Side-chain replacements in a minibinder against an SRPBCC family protein

The target is an SRPBCC family protein from Thermoleophilia, or possibly one domain of it: MLGFSVLERSVTLDAPIDEVFRFHLDTRNAPLISPGNNEFVEIAGDFPVHLGSFVRLRVRQKPMPFAQTWVVRIADLEEPTLVTDVAERSPFAYWRHEHHFASDAAGGTVMTDHLEYRLPLGPLGVLADRLLVRHMLDRIFTERHRRTREHFATAP

The starting design is a 67-residue minibinder: NKEEKEKMIKEKTKLAIGLFKLAVKLYKEVEATGDKEVKEELEIALFFLYAIIADIVKLIKEVKAMQ

Predicted complex (target, then binder):
């Protein structure tokens, strides 16, 4: 049985669920909501994505001199409540990222990121998760939520 | 607190040393074989090595600011 780590974070967005959902079907929007030190060298795929779509990303986390390659597949897609990407290629041995959306009473959207991941490199990977990666991912998703909230707050 | 940050620095340094040794091993294997899978492992090890070193440097600066 393979173990993995879980990170889950929610944010309330001032936008209708269909608008938030459709925003997440176009990975070219990723730079708008990603931490400022993430440079998207390449975003390739057919957008908007559908069930079974593949997206290729090359992302450089400044000031690192090289980019990391991601190939993700859309494993679940249930409009307007769920989009899941699973990494076929990434710096991780396992990466499953579920985006859950629900309408709130005010006509906005609660978005929940549920991430399951495991690092490669055996015991070094376990240590790296405990000492580095868990906190790094927490900061990345916190910043993503802040930027996503700001993005929708400026929409007409 | 200062003591917790100093303990973290020591633990993170052990990780950095482990990642460095792995990266050296993988680099030698890439030079010897040209194996693409080994090159990918090297890039992953370097990614985490860079990240942990940056984190350690930040912690050292924070500890110095507490003195």
């Amino acid at each position: 049985m393979l173990g993995f780590s879980v990170l889950e974070r929610s944010v309330t967005l001032d936008a209708p669920i269909d608008e938030v959902f459709r925003f997440h079907l176009d990975t070219r929007n990723a730079p708008l909501i990603s931490p400022g030190n993430n440079e998207f060298v390449e975003i390739a795929g057919d957008f908007p994505v559908h069930l079974g779509s593949f997206v290729r990303l090359r992302v450089r986390q400044k000031p690192m001199p090289f980019a990391q390659t991601w190939v993700v597949r859309i494993a679940d897609l249930e409009e307007p409540t769920l989009v899941t990407d699973v990494a076929e290629r990434s710096p991780f041995a396992y990466w499953r990222h579920e985006h859950h959306f629900a309408s709130d009473a005010a006509g906005g959207t609660v978005m929940t990121d549920h991430l399951e991941y495991r690092l490669p490199l055996g015991p070094l990977g376990v240590l790296a998760d405990r000492l580095l990666v868990r906190h790094m991912l927490d900061r990345i998703f916190t910043e993503r939520h802040r930027r996503t909230r700001e993005h929708f707050a400026t929409a007409p | 607190n200062k003591e917790e940050k100093e303990k973290m620095i020591k633990e993170k340094t052990k990780l950095a040393i482990g990642l460095f040794k792995l990266a050296v091993k993988l680099y030698k294997e890439v030079e010897a074989t040209g194996d693409k899978e080994v090159k990918e492992e090297l890039e992953i090890a370097l990614f985490f090595l860079y990240a942990i070193i940056a984190d350690i440097v930040k912690l050292i600066k924070e500890v110095k600011a507490m003195q």

All structures and binding outcomes here are computed predictions, and none comes from a laboratory measurement.

The first candidate carries p.Leu19Ile in helix 1 of the binder, where the leucine only grazes the target's Leu121 and Leu124. Predicted binding is essentially unchanged, and the starting design remains the parent, the best design so far. Ile19 just reaches Leu124, while the binder's Phe48 picks up target Leu121 and its Tyr50 forms a hydrogen bond to the backbone of target Pro63. Moving a methyl branch at so marginal a contact seems to matter little.

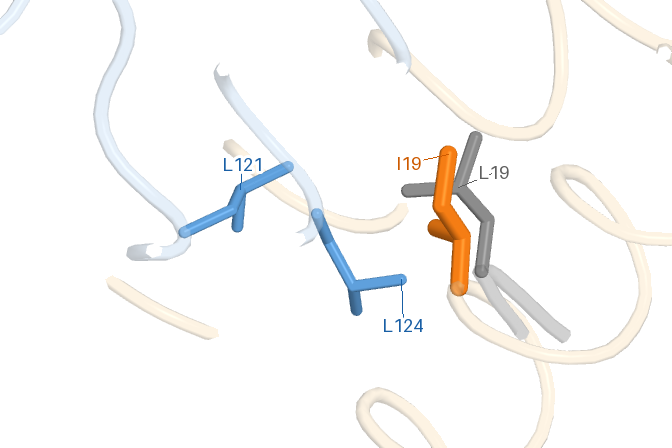
Close-up of p.Leu19Ile near target Leu121 and Leu124, with the old side chain gray, the new one orange and the target's residues blue. These views use one predicted model apiece and draw its polar contacts as dashes; the discussion ignores those that don't recur across predictions.

In helix 2, p.Phe48Tyr changes a ring that lies against the target's Leu119 and Val133. Predicted binding is improved, and this candidate becomes the parent. Tyr48 keeps both contacts, adds target Pro120 and makes a hydrogen bond to the backbone of target Pro91. The likely advantage is that the ring still covers a nonpolar surface while the added hydroxyl finds a polar partner in the neighboring loop.

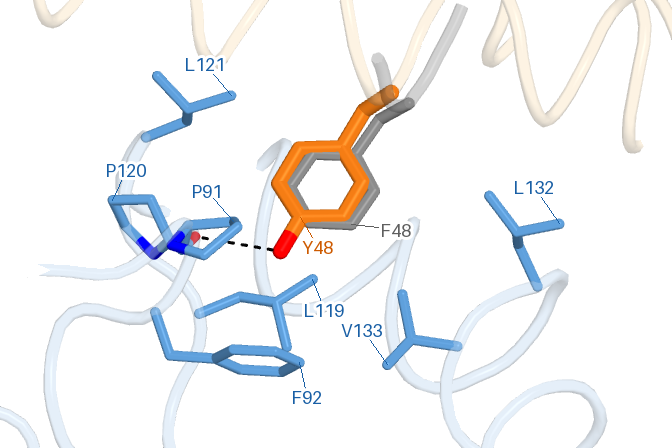
Close-up of p.Phe48Tyr with target Pro91, Leu119, Pro120 and Val133.

Next comes p.Lys12Arg/p.Ala51Arg. In helix 1, Lys12 hydrogen-bonds to the backbone of target Leu131, and in helix 2, Ala51 rests on target Leu132. The candidate scores below the parent and is dropped. Arg12 preserves the backbone bond and also leans on Leu131. Arg51 touches the target's Met64 and Leu132 and hydrogen-bonds to its Gln61, while the binder's Asp55 loses Leu132. Placing a charge among nonpolar side chains at position 51 may cost more than the new bond repays, though the two arginines are not tested apart.

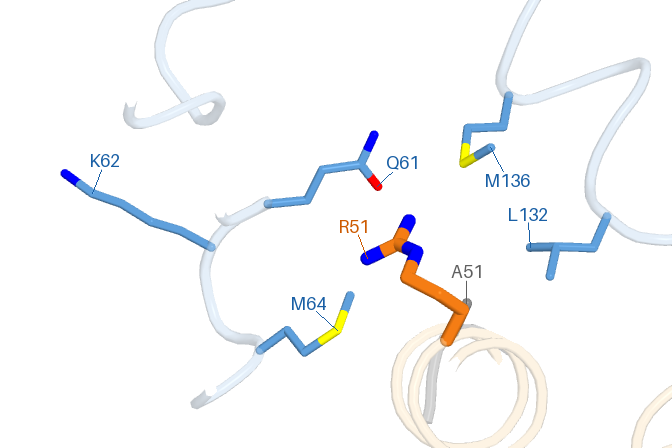
Close-up of p.Ala51Arg with target Gln61, Met64, Leu132 and Met136.

The pair p.Leu46Phe/p.Tyr50Trp enlarges two side chains in helix 2. Leu46 brushes the target's Phe66, and Tyr50 lies along its Pro63, Met64 and Pro65. Predicted binding stays about level, so the parent is kept. Phe46 makes no more of Phe66 than the leucine does, Trp50 holds Met64 and Pro65 but gives up Pro63, and the binder's Ala51 slips off target Leu132. The larger rings apparently find little extra surface to cover on this loop.

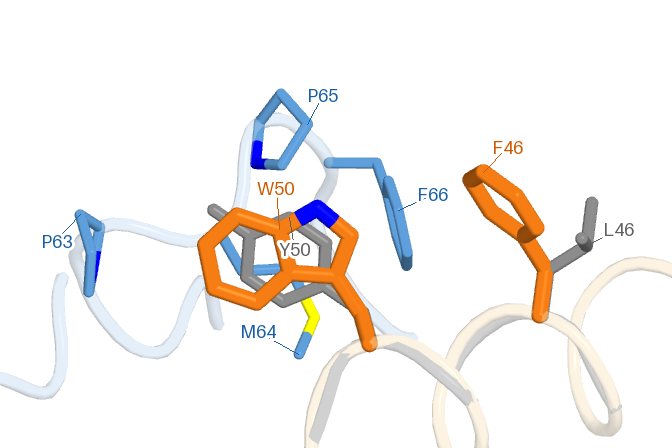
Close-up of p.Leu46Phe/p.Tyr50Trp with target Pro63, Met64, Pro65 and Phe66.

With p.Phe47Tyr, a hydroxyl is added to a helix 2 ring that sits among the target's Met64, Phe66, Gln68 and Pro91. The candidate scores about the same as the parent and is not adopted. Tyr47 retains these contacts and hydrogen-bonds to target Gln61, while the binder's Ala51 again loses target Leu132. A new hydrogen bond need not be a net gain, perhaps because both partners must give up water to form it.

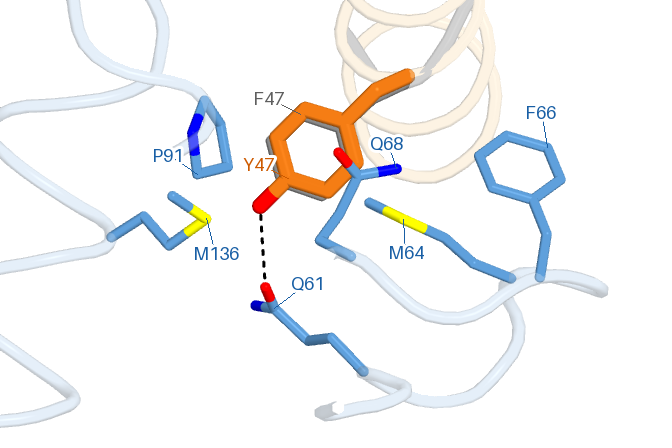
Close-up of p.Phe47Tyr with target Gln61, Met64, Phe66, Gln68 and Pro91.

The replacement p.Leu46Ile returns to the leucine that skims target Phe66. There is no appreciable change in predicted binding, and the parent stands. Ile46 sits more firmly on Phe66 and the binder's Ile44 gains target Pro120 and Leu121, but its Ala51 loses target Leu132. With leucine, phenylalanine and isoleucine faring alike, position 46 looks permissive in this parent.

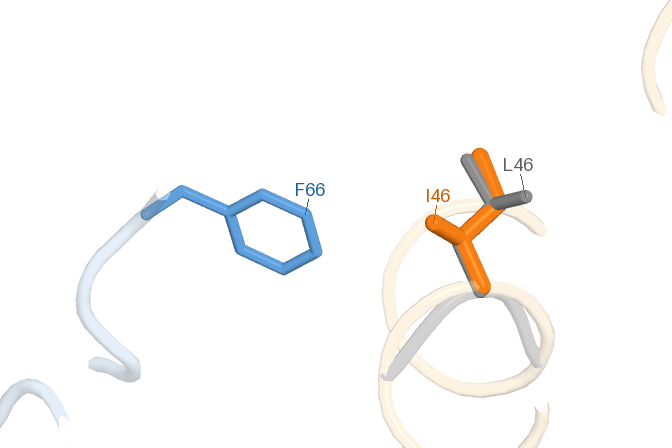
Close-up of p.Leu46Ile with target Phe66.

In p.Ile44Ala/p.Phe47Tyr, both replacements fall in helix 2. Ile44 contacts target Pro91, and Phe47 occupies its site among target Met64, Phe66, Gln68 and Pro91. This candidate scores above the parent, and both replacements are carried forward. Tyr47 again bonds to Gln61, whereas Ala44 only just reaches target Pro120 and Leu121. Elsewhere the binder's Ala45 settles on Leu121 and its Leu19 on target Leu124, although its Ala51 loosens from target Leu132. Since p.Phe47Tyr alone is neutral in the same parent, the gain appears to need Ala44, either by itself or together with the tyrosine. Removing a branched side chain may let the helix seat better against the target's loops.

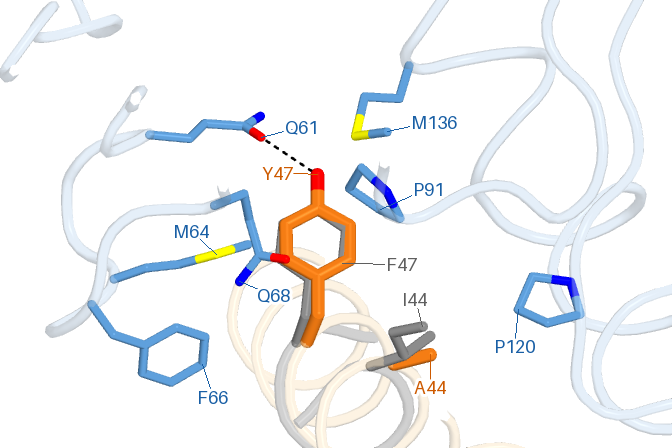
Close-up of p.Ile44Ala/p.Phe47Tyr with target Gln61, Met64, Phe66, Gln68, Pro91 and Pro120.

The candidate p.Leu22Phe/p.Ala45Gly alters two residues that share the target's Leu121. Ala45 meets it from helix 2, and Leu22 from helix 1, where it also touches target Leu124. Predicted binding is reduced, and neither replacement is kept. Phe22 holds both leucines, but Gly45 hardly reaches Leu121, and the binder's Tyr50 loses contact with target Phe66. Glycine removes a packing methyl and tends to destabilize helices, which could explain the loss, but a poor fit of the larger ring is also possible.

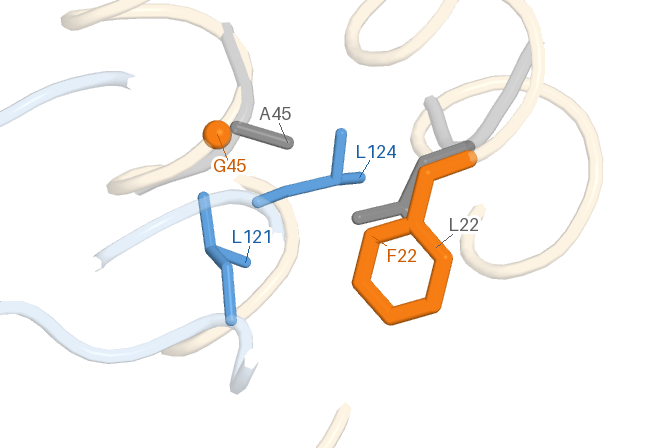
Close-up of p.Leu22Phe/p.Ala45Gly with target Leu121 and Leu124.

Two charged positions change in p.Glu11Asp/p.Glu41Arg. Glu11 in helix 1 lies against target Leu131, and Glu41 in helix 2 has a glancing contact with target Leu121. The result is on a par with the parent, which is retained. Asp11 still touches Leu131, and Arg41 hydrogen-bonds to the backbone of target Pro120. Nearby packing is reshuffled: the binder's Leu19 and Tyr48 gain Leu121, for example, while its Ala45 loses that residue and Tyr48 loses Pro120. These gains and losses may roughly cancel.

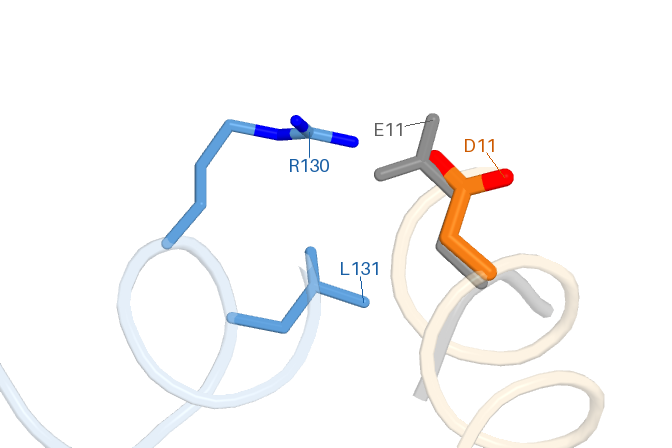
Close-up of p.Glu11Asp with target Arg130 and Leu131.

On its own, p.Glu41Asp shortens that same glutamate at the edge of target Leu121. Predicted binding is unchanged, as is the choice of parent. Asp41 now rests on Leu121, and the binder's Ala45 no longer does. With either sign of charge tolerated, position 41 probably contributes little.

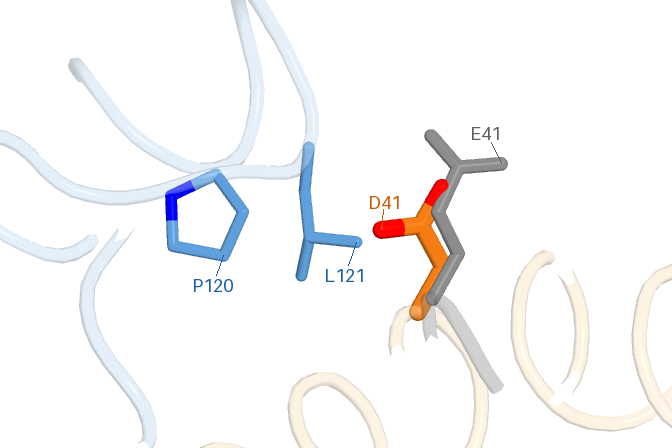
Close-up of p.Glu41Asp with target Pro120 and Leu121.

The next pair, p.Leu19Lys/p.Tyr47Leu, involves both helices. Leu19 touches target Leu124, while Tyr47 bonds to target Gln61 and lies among Met64, Phe66, Gln68 and Pro91. The candidate scores far below the parent and is discarded. Its placement on the target is too uncertain for new contacts to be read. Lysine brings a charge to a nonpolar patch, and leucine has neither the broad ring nor the hydroxyl of tyrosine, so either or both could be responsible.

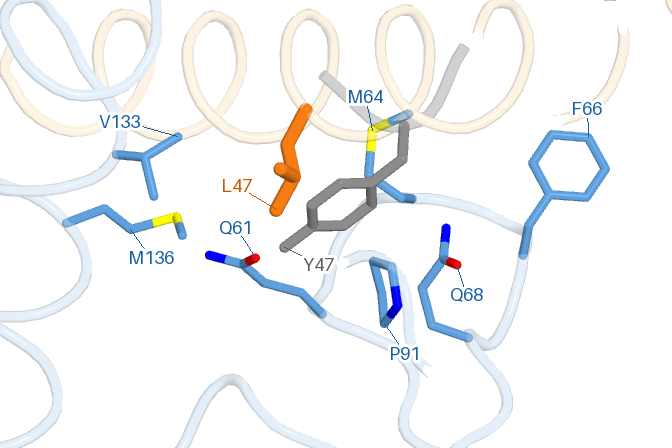
Close-up of p.Tyr47Leu with target Gln61, Met64, Phe66, Gln68 and Pro91.

Farther along helix 2, p.Ala51Leu/p.Ala54Met replaces two alanines. Ala51 is only loosely in touch with the target's Met64 and Leu132, and Ala54 has no consistent partner. Predicted binding is improved, making this the new parent. Leu51 fits against Met64, Leu132 and Met136, Met54 reaches target Pro63, and the binder's Tyr47 now packs against target Gln61 as well as bonding to it. The longer nonpolar side chains probably fill space that the alanines leave open, though their shares cannot be separated. This suggests that the earlier Arg51, if it was at fault, was let down more by charge than by bulk.

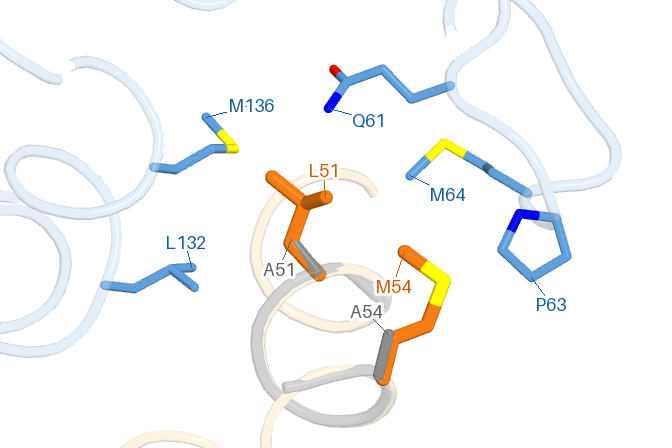
Close-up of p.Ala51Leu/p.Ala54Met with target Gln61, Pro63, Met64, Leu132 and Met136.

A charge is reversed by p.Lys21Asp, at a helix 1 position with no lasting target contact. The candidate scores level with the parent and is not taken up. Asp21 also stays clear of the target, which presumably explains the lack of effect.

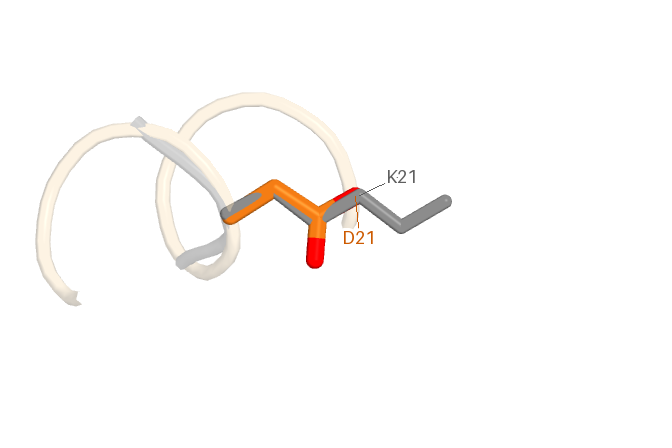
Close-up of p.Lys21Asp, with no target residue near enough to be drawn.

In helix 2, p.Leu46Ile/p.Ile52Ala combines a position that now has no consistent target contact with one that packs against target Leu132. Predicted binding is sharply reduced, and the parent is kept. The candidate has no reliable modelled position on the target. Trimming Ile52 could weaken the packing around Leu132, and the branched Ile46, although tolerated in an earlier parent, may suit this helix less well. This pair alone cannot assign the cause.

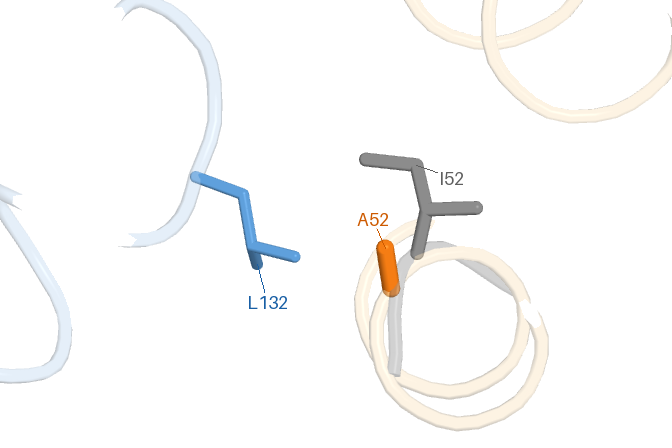
Close-up of p.Ile52Ala with target Leu132, the candidate laid onto the parent's pose.

Near the end of helix 2, p.Lys61Arg changes a binder lysine that does not regularly meet the target. Predicted binding holds steady, and the parent stays. The arginine finds no partner either, as might be expected when the same charge is kept away from the interface.

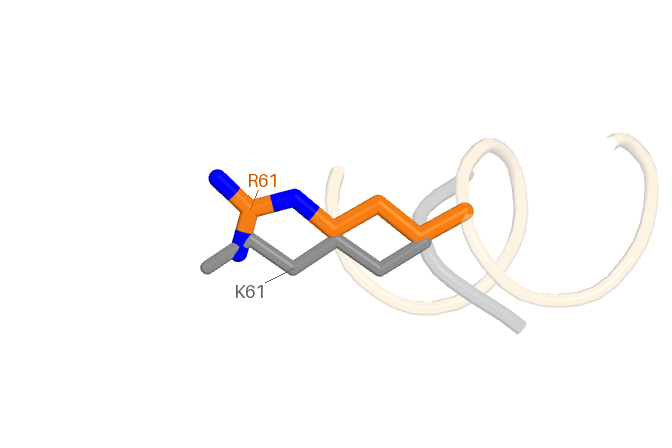
Close-up of p.Lys61Arg, with no target residue within drawing range.

The candidate p.Lys28Glu/p.Glu31Gln changes two helix 1 residues, neither in persistent contact with the target. It scores much like the parent and is left aside. Glu28 and Gln31 likewise make no stable contact, so the charges here seem to have little bearing on the interface.

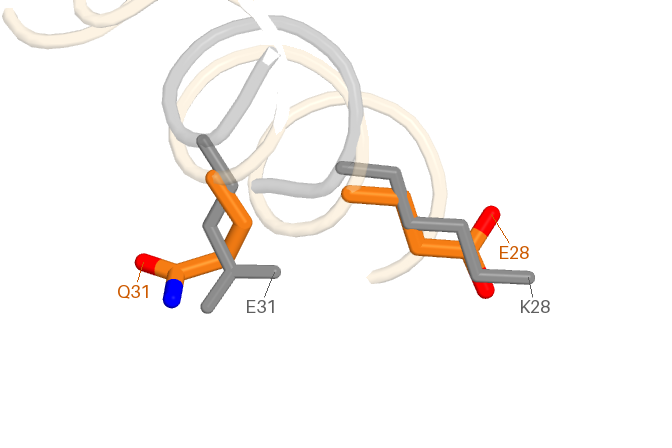
Close-up of p.Lys28Glu/p.Glu31Gln, with no target residue close enough to show.

In p.Lys7Arg/p.Ile52Ala, Lys7 of helix 1 has no regular target partner, while Ile52 of helix 2 lies on target Leu132. Predicted binding is about the same, and the parent is retained. Arg7 remains out of contact, and Ala52 still touches Leu132. The binder's Leu51 loses that residue, but its Lys12 and Leu15 gain it, perhaps in compensation. Alanine can therefore be tolerated at position 52, and the earlier large loss more likely reflects its pairing with Ile46, or Ile46 in this parent. The contacts do not explain why.

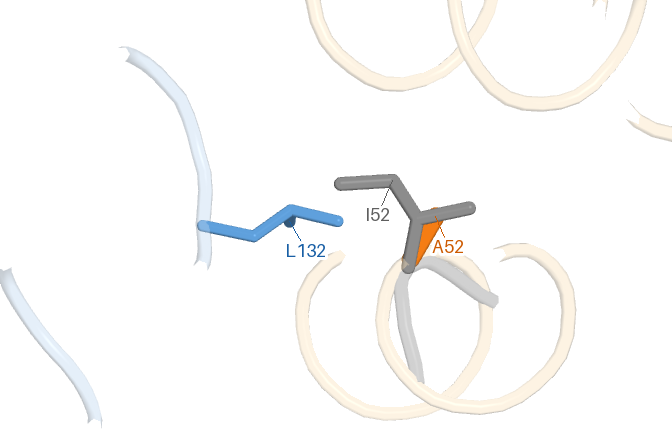
Close-up of p.Ile52Ala with target Leu132.

The best design overall carries p.Ile44Ala/p.Phe47Tyr/p.Phe48Tyr/p.Ala51Leu/p.Ala54Met. It scores far above the starting design, and its interface is predicted with confidence.

Its sequence is: NKEEKEKMIKEKTKLAIGLFKLAVKLYKEVEATGDKEVKEELEAALYYLYLIIMDIVKLIKEVKAMQ

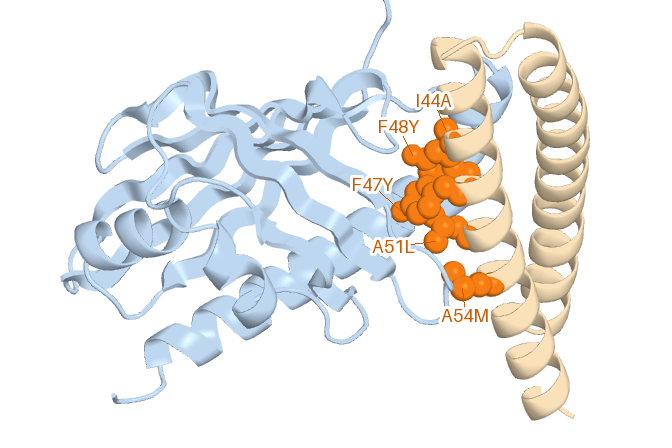
The final complex, with the target pale blue, the binder pale orange and the side chains that differ from the start shown as orange spheres.

For this target, the predictions favor a largely nonpolar face with a few well-placed hydrogen bonds. On binder helix 1, Leu15, Leu19 and Leu22 cover the target's Leu121, Leu124, Leu127, Ala128 and Leu131, with Glu11 and Lys12 flanking Leu131 and the lysine bonding to its backbone. On helix 2, aromatic rings at 47, 48 and 50 meet the target's loops and adjoining surface. Tyrosine at 48, bonded to the backbone of target Pro91, is the clearest single gain. Tyrosine at 47 reaches target Gln61 but is favored only alongside a small residue at 44. Alanine suits 45, against target Leu121, and longer nonpolar side chains are favored together at 51 and 54, toward the target's Pro63, Met64, Leu132 and Met136. Binder Ile52 and Asp55 complete the contact with Leu132.

The predictions disfavor arginines at 12 and 51 together, Phe22 with Gly45, and especially Lys19 with Leu47 or Ile46 with Ala52. As these are all paired results, the cautious reading is to keep charge out of the nonpolar patches, preserve the ring at 47, avoid glycine at 45, and not assume that replacements tolerated separately will be tolerated together. Extra bulk at 46 and 50, or changes to charged residues at the rim and away from the target, bring no predicted benefit.